Q: What is the target?

A: An HD domain-containing protein from Pedobacter, or possibly one domain of it. The binder is a nanobody. All structures here are computed, so every effect on binding is a prediction rather than a measurement.

Q: The target sequence is: MNTKTPINVHDSGKGMFNTRSGLLVDFNNPKAEMIISEDIAHALSRICRFGGHTLGHYSVAAHSLLVAALAPEGMKLEALMHDAAEAYVGDVIKPLKNLLGEVYESIEHAFESVIIEKYYLDGQLLKEIKKYDRCALEMEHAAYIKDDLSAYHHIHSLIVSEIGGNFQQYQLPEIFMCQLDKYQQQRLRNMEAPDNIYFI

The starting nanobody, numbered sequentially rather than by an antibody scheme, is: QVQLQESGGGLVQPGGSLRLSCAASGSTLSDFFTGWYRQDPGKGRELVALILPNDRIIYAGSVKGRFTISRDNAKNTVYLEMSSLKPEDTAVYYCNAFKVVGRGSFESFWGQGTQVTVSS

The two are predicted to dock like this:
């Protein structure tokens, strides 16, 4: 009997999934080596907020950039990465998540824990991000569910200000990666040498 | 309901300074995101500086360190102190106040704009 097609998301391989990079992810036991930033940026840019029921396209990556724009300088890394697990488990709307229960939530938590560890995210700052995430949610609901053009323009202006230029949806993977690198470098500089000049 | 009136624009040489004012009436600004946007002819409005209801401040990267936004709640007025002005700062500057009211309700109010021109 010949071998079958390569394993992919359509395989009955018991919680295994190939990402865009070709890495094999185990939903039963996610590990840091299975998770890379390029896969996160790619997936979040293609995952629509609100289950895709928006009038126009609005991705989790765009949402992450808005939360980073609203967040203080010292927690922009946490803001950008607060939904990074959704690159693997999806952006499941709350009513459905509640019905799925503990199985989904335990898998989501496992990815969140690995990402927190891999990216050195601060758990206290992640709690503080929630108020900026809620503010973003209310603006997004106005713009993309209620079709308020003024809310749309304010969201766009905030993201443009944060990234330093205009953007199109297809550019979001590269923009997300650029912002991730920027915020990681800012975190490293602040930790290593607030009063030290050896990096000049 | 909220009405915004800008003042303080004008012509200035590169390296110069200006102070813009935005007086609000009809409601207090304390519950609003309040700030300044600017627009070149034929382009969209870009954020310059914003004060959040909790007094946290956001600056566009292009103006950080040169511009200072402030709010005087007693006068219901927002200011933009502009220094080290460059020709690329030339634009119409608009005052804005917006508020998220819950369940996606959104209010946004604009002034009429004031011209800033930075030229030799």
């Amino acid at each position: 009997m010949n071998t079958k097609t390569p394993i992919n998301v359509h395989d009955s391989g018991k919680g295994m999934f190939n990402t865009r990079s070709g890495l094999l992810v185990d939903f039963n036991n996610p590990k840091a080596e299975m998770i890379i930033s390029e896969d996160i940026a790619h997936a979040l840019s293609r995952i629509c907020r609100f289950g895709g029921h928006t009038l126009g396209h609005y991705s989790v990556a765009a949402h992450s950039l808005l939360v980073a724009a609203l967040a203080p300088e010292g927690m922009k890394l946490e803001a950008l990465m607060h939904d990074a697990a959704e690159a693997y488990v999806g952006d499941v709307i709350k009513p459905l998540k509640n019905l799925l229960g503990e199985v989904y939530e335990s898998i989501e938590h496992a990815f969140e824990s690995v990402i927190i560890e891999k990216y050195y995210l601060d758990g206290q700052l992640l709690k503080e991000i929630k108020k900026y995430d809620r503010c973003a949610l209310e603006m997004e609901h106005a713009a993309y569910i209620k079709d308020d053009l003024s809310a749309y323009h304010h969201i766009h202006s905030l993201i443009v200000s944060e990234i330093g230029g205009n953007f199109q949806q297809y550019q979001l993977p590269e923009i997300f990666m650029c912002q991730l690198d920027k915020y990681q470098q800012q975190r490293l500089r602040n930790m290593e040498a607030p009063d030290n000049i050896y990096f000049i | 309901q909220v009405q915004l009136q800008e003042s303080g624009g004008g012509l200035v040489q590169p390296g110069g300074s200006l102070r813009l004012s935005c007086a609000a009436s009809g409601s207090t600004l304390s519950d609003f995101f309040t700030g300044w946007y600017r627009q070149d002819p034929g382009k969209g409005r870009e954020l310059v500086a914003l004060i959040l209801p909790n007094d946290r401040i956001i600056y566009a990267g292009s103006v950080k360190g040169r511009f200072t936004i402030s709010r005087d709640n007693a006068k219901n007025t927002v200011y933009l102190e502009m220094s080290s002005l460059k020709p690329e700062d030339t634009a119409v500057y608009y005052c804005n106040a917006f508020k998220v009211v819950g369940r996606g309700s959104f209010e946004s109010f604009w002034g009429q704009g004031t011209q800033v021109t930075v030229s030799s």

Where is the site?

A: It is mostly helical, taking in the target's Leu70, the stretch from Lys131 to Lys146, and Ser150 to Ser161. Loops contribute Ala71, Pro72, Glu73 and Asp148. Each design is compared with the incumbent, the best so far, which is initially the starting nanobody.

Q: Should F33S be considered a gain-of-binding variant?

A: No, it is predicted to lose a great deal of binding. The binder's Phe33, in CDR1, rests against the target's Cys135, and with serine there the complex cannot be modelled reliably. A small polar side chain probably cannot replace the ring's nonpolar surface. Phe33 stays.

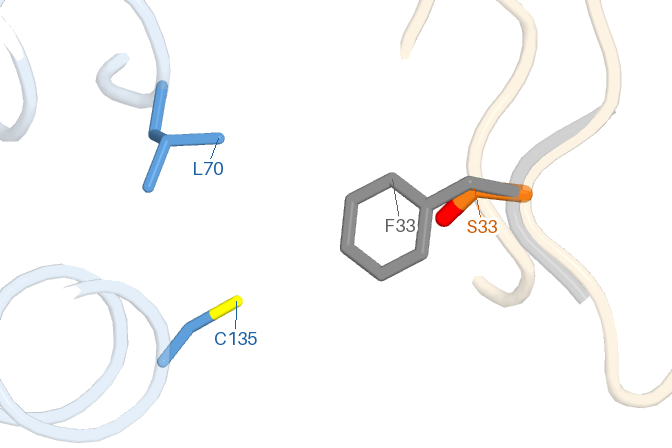
F33S laid onto the incumbent's pose near Leu70 and Cys135, with the old side chain gray, the new one orange and target residues blue. Each close-up shows one of several predicted models, with close polar atoms joined by dashes; the discussion ignores those that don't recur across predictions.

Q: Evaluate G102R: better binder, worse binder, or equivalent?

A: Equivalent, by prediction. Gly102 in the binder's CDR3 only grazes the target's Glu138, and arginine does the same, forming no salt bridge despite the opposite charges. Elsewhere, the binder's Phe106 loses contact with the target's Asp148. The incumbent stands.

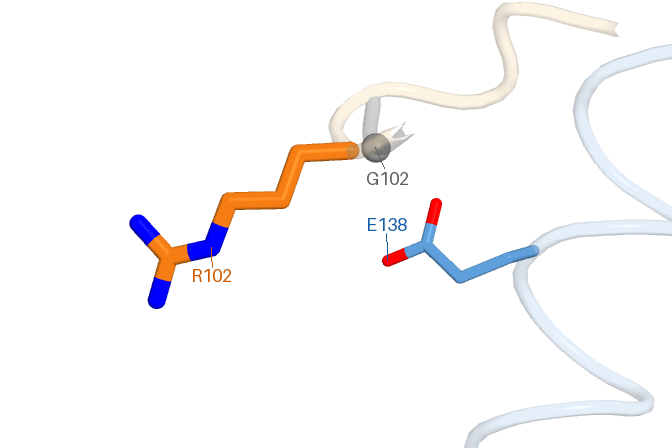
G102R beside the target's Glu138.

Q: How would G104L change the binder's engagement with the target?

A: It is expected to weaken engagement sharply. The backbone of Gly104, in the binder's CDR3, hydrogen-bonds to the target's Glu138, while the leucine design has no dependable binding geometry. Glycine takes little room and allows backbone angles that other residues resist, and either property may matter here. Gly104 stays.

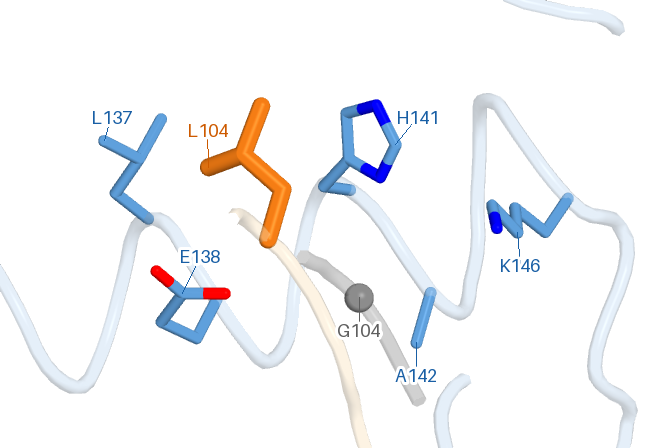
G104L among the target's Leu137, Glu138, His141, Ala142 and Lys146.

Q: Would N54D leave the binder binding the target any differently from the incumbent?

A: Yes, more strongly in the prediction. This CDR2 residue only brushes the target's Tyr132, before and after. The binder's Phe33 gains contact with the target's Leu70, while its Phe106 loses Asp148. The added negative charge may suit the nearby target Lys131, but the contacts do not clearly explain the gain. This design becomes the incumbent.

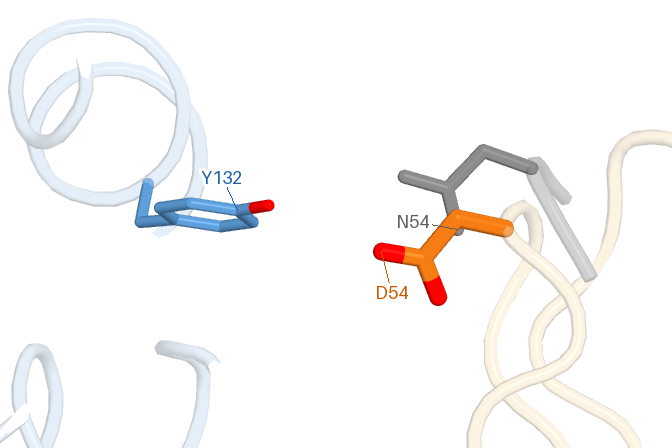
N54D beside the target's Tyr132.

Q: Is N96I with F98L and G102Q a gain-of-affinity combination?

A: No, predicted affinity falls steeply, and no trustworthy complex emerges. All three swaps are in the binder's CDR3. Asn96 and Gly102 lie only marginally against the target's His154 and Glu138, respectively, whereas Phe98 presses on Met139 and His154. Losing that ring is a plausible cause, but the swaps are not separated, and none is kept.

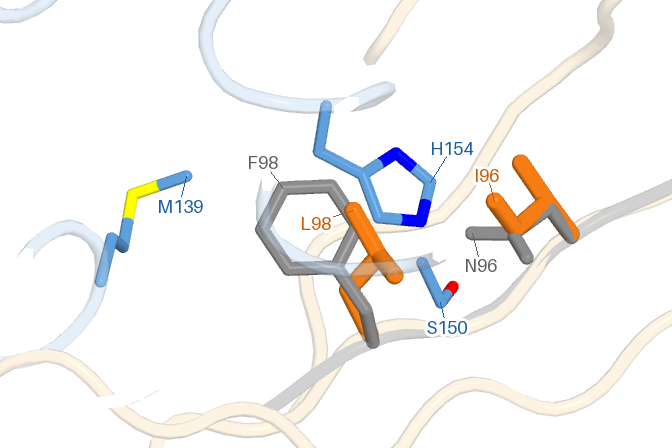
F98L and N96I laid onto the incumbent's pose near the target's Met139, Ser150 and His154.

Q: Does R56N reduce the binder's affinity for the target?

A: No, computed affinity seems to increase. Arg56 in CDR2 hydrogen-bonds to the backbone of the target's Leu70 and Ala71 and leans on Pro72. Asparagine gives up the Ala71 bond and keeps the rest. The binder's Asp54 now forms a salt bridge with the target's Lys131 and a hydrogen bond to Tyr132. The binder's Leu47 gains contact with the target's Ser161, though its Phe33 loses Leu70. A shorter, neutral neighbour may free Asp54 to engage the target. This is the new incumbent.

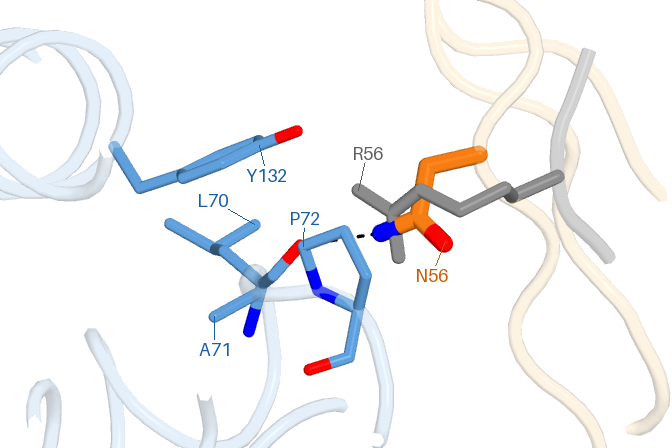
R56N with the target's Leu70, Ala71, Pro72 and Tyr132.

Q: Should T28S be considered a gain-of-binding variant?

A: No, the predicted effect is neutral. Neither threonine nor serine at this CDR1 position makes lasting contact with the target, so removing a methyl group presumably costs little. The incumbent is unchanged.

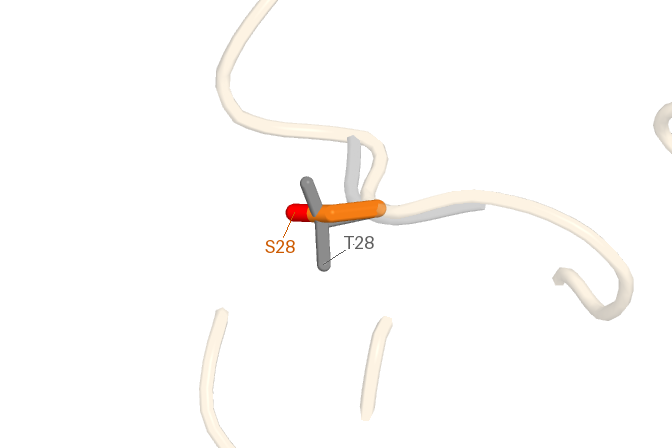
T28S, with no target residue close enough to draw.

Q: Evaluate G104R: better binder, worse binder, or equivalent?

A: A much worse binder, as modelled. Arginine lies against the target's His141 and Lys146 and makes a backbone hydrogen bond involving Lys146. But glycine's bond to Glu138 disappears, as does the backbone bond between the binder's Arg103 and the target's Lys146. Together with the leucine result, this suggests that a bulky side chain here disturbs the loop's fit. Glycine stays.

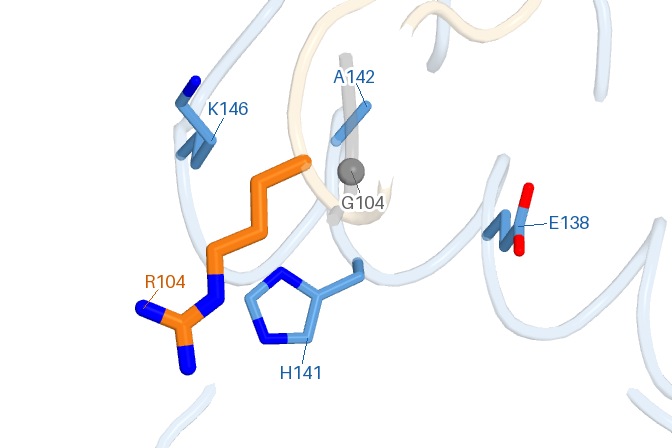
G104R among the target's Glu138, His141, Ala142 and Lys146.

Q: How would G102N change the binder's engagement with the target?

A: It leaves predicted engagement about the same. Like glycine and arginine, asparagine only skims the target's Glu138. The binder's position 102 seems to sit at a tolerant edge of the interface. The swap is not adopted.

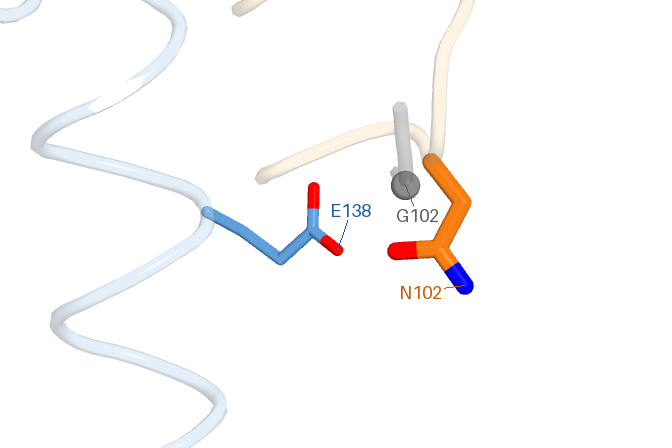
G102N beside the target's Glu138.

Q: Would N96Q, F106Q and S108N leave the binder binding any differently from the incumbent?

A: Yes, far more weakly by prediction, with no credible docked arrangement. In the incumbent's CDR3, Phe106 nestles among the target's Met139, Ala142, Ser150, Ala151 and His154. The binder's Ser108 hydrogen-bonds to Ser150 and His154, and its Asn96 is just within reach of His154. Glutamine probably fills the ring's niche poorly, and asparagine may misplace serine's bonds, but the blame cannot be divided. All three are dropped.

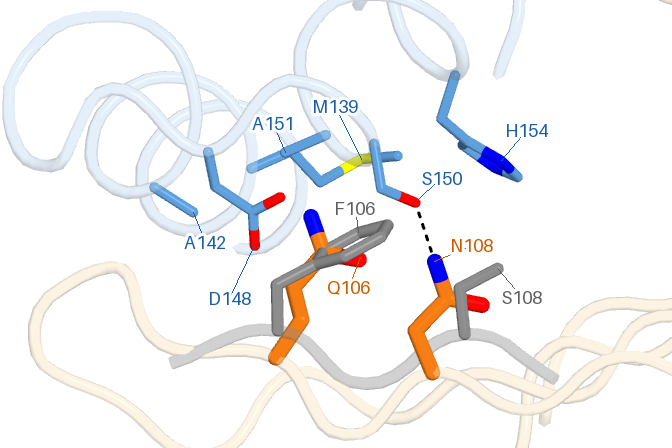
F106Q and S108N with the target's Met139, Ala142, Asp148, Ser150, Ala151 and His154.

Q: Is T28S with D55G and V101G a gain-of-affinity combination?

A: Yes, modelled affinity improves. The binder's positions 28 and 55, in CDR1 and CDR2, have no persistent target contact before or after. In CDR3, Gly101 comes lightly against the target's Glu138, which valine does not, and the binder's Val100 gains contact with the target's Cys135. T28S alone is neutral, so the glycines may be letting the loops settle, though neither is isolated. All three swaps enter the incumbent.

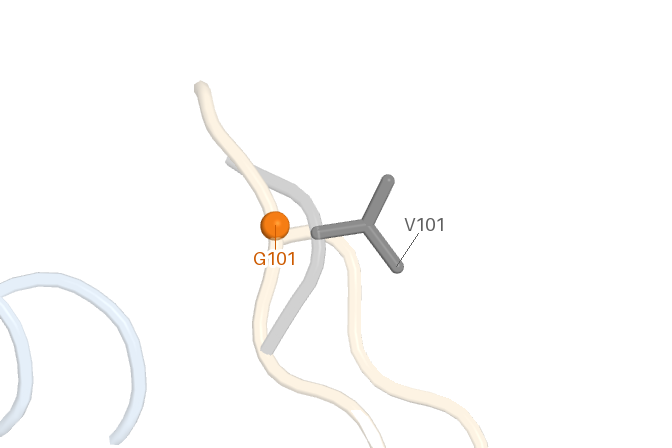
V101G, with no target residue close enough to draw.

Q: Do F33Y, N96S and V100Y together reduce the binder's affinity?

A: Yes, predicted affinity seems to drop greatly. The binder's Tyr33 keeps the target's Cys135 and adds Met139, while Ser96, like asparagine, hardly meets His154. Tyr100 keeps valine's contacts with Glu138 and Met139 and hydrogen-bonds to the Met139 backbone, but loses Cys135. The binder's Arg45 and Ile58 newly reach the target's Ser157 and Leu70, respectively.

However, the binder's Arg103 and Gly104 lose their backbone bonds to Glu138, and its Phe106 leaves Met139. The added bulk may displace CDR3, though no single swap can be blamed. The incumbent stands.

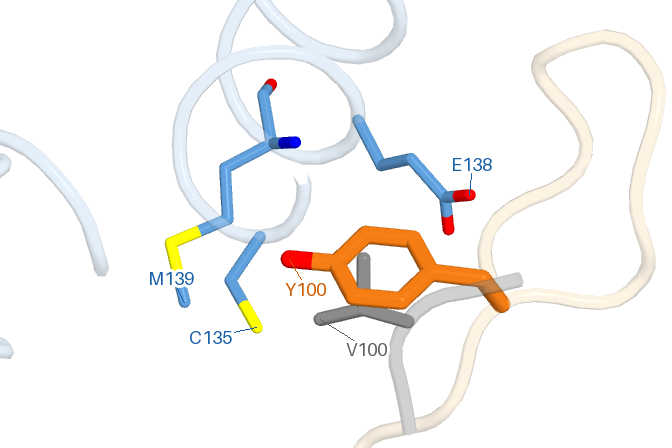
V100Y with the target's Cys135, Glu138 and Met139.

Q: Should F98R be considered a gain-of-binding variant?

A: No, a large loss of binding is predicted. The binder's Phe98 sits against the target's Met139 and His154, and with arginine the binder's placement becomes uncertain. A flexible, charged chain probably suits this largely nonpolar spot poorly. Since leucine here also appears in a much weaker design, the ring itself may matter. Phe98 stays.

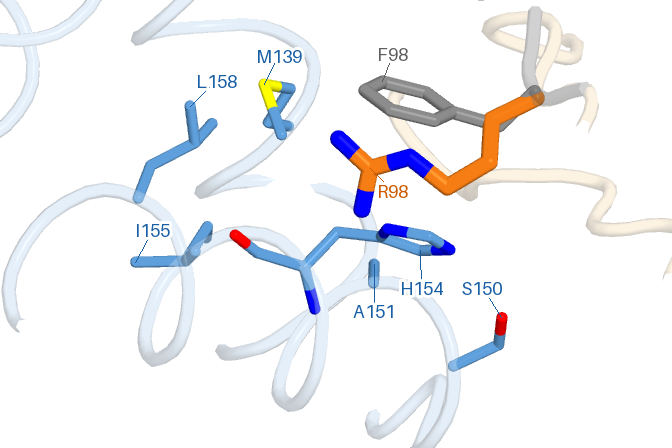
F98R laid onto the incumbent's pose near the target's Met139, Ser150, Ala151, His154, Ile155 and Leu158.

Q: Evaluate L50W with N56L and G102N: better binder, worse binder, or equivalent?

A: A far worse binder in the prediction, lacking a convincing bound structure. G102N is neutral alone in an earlier design, which points toward the CDR2 swaps. The binder's Leu50 just reaches the target's Leu158, and tryptophan may be too large there. Leucine at 56 cannot make the side-chain hydrogen bond that asparagine offers the target's Leu70 backbone. Either could be responsible, and nothing is carried forward.

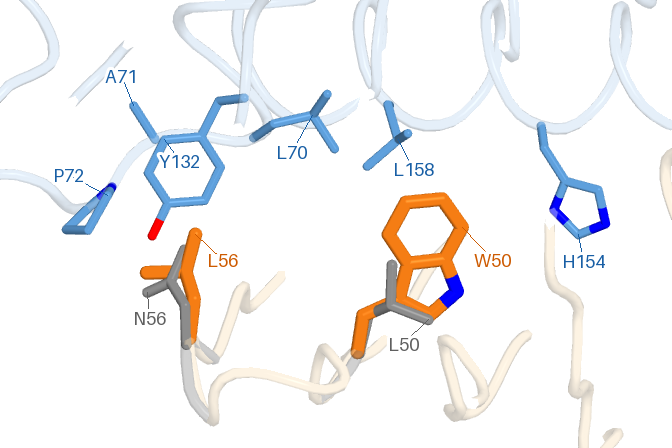
N56L and L50W laid onto the incumbent's pose near the target's Leu70, Ala71, Pro72, Tyr132, His154 and Leu158.

Q: How would D54W, N96H and R103Q change the binder's engagement?

A: They are predicted to weaken it greatly. The binder's Trp54 spreads over the target's Leu70, Lys131, Tyr132 and Cys135 and hydrogen-bonds to the Leu70 backbone, but forfeits aspartate's salt bridge to Lys131 and hydrogen bond to Tyr132. The binder's His96 now lies against and hydrogen-bonds to the target's His154, while the framework's Tyr37 loses those same interactions. Gln103 keeps arginine's backbone bonds to the target's Glu138 and Lys146 and adds His141. The binder's Phe33 regains Leu70, and its Leu47 loses Ser161.

The new contacts seem not to repay those they displace, though the swaps' separate effects are unknown. The incumbent stands.

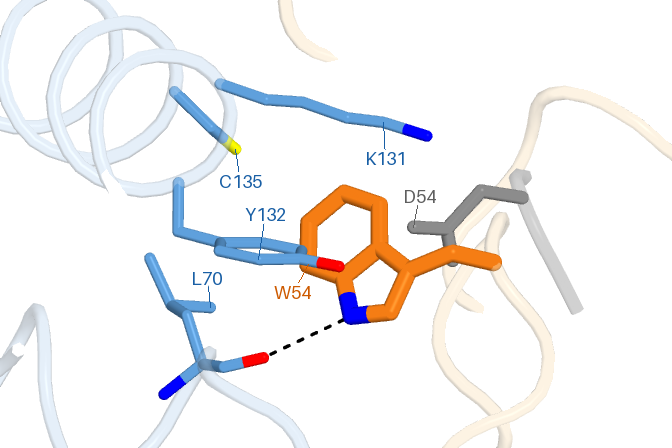
D54W with the target's Leu70, Lys131, Tyr132 and Cys135.

Q: Which design is best overall?

A: The one carrying T28S, N54D, D55G, R56N and V101G. It is predicted to bind far better than the start, with a confidently modelled interface.

Its sequence is: QVQLQESGGGLVQPGGSLRLSCAASGSSLSDFFTGWYRQDPGKGRELVALILPDGNIIYAGSVKGRFTISRDNAKNTVYLEMSSLKPEDTAVYYCNAFKVGGRGSFESFWGQGTQVTVSS

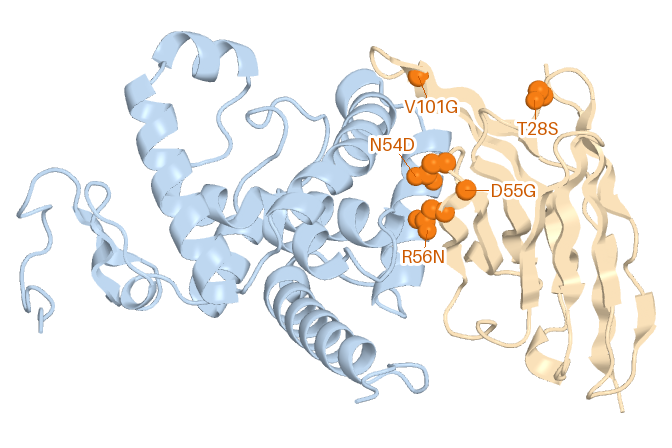
The final complex, with the target pale blue, the binder pale orange and side chains that differ from the start as orange spheres.

Q: What does this target want from a binder?

A: The predictions favor aromatic rings against its helices: the binder's Phe33 on Cys135, Phe98 on Met139 and His154, and Phe106 in the niche between Met139 and His154. The binder's Tyr37, Ser108 and Trp110 also gather around His154. In CDR3, they favor keeping compact Val100 and glycine at 104, with the backbone of 103 and 104 bonded to the target's Glu138.

In CDR2, they favor short polar side chains: Asp54 for the target's Lys131 and Tyr132, and Asn56 for its Leu70 backbone. The framework's Lys64 retains a salt bridge to the target's Glu73. Binder positions 28 and 102 tolerate the single swaps tried, and glycines at 55 and 101 are favored as part of a group.

They disfavor trading the phenylalanines for polar residues, putting bulk at 104, and adding large side chains whose new contacts come at the expense of established hydrogen bonds.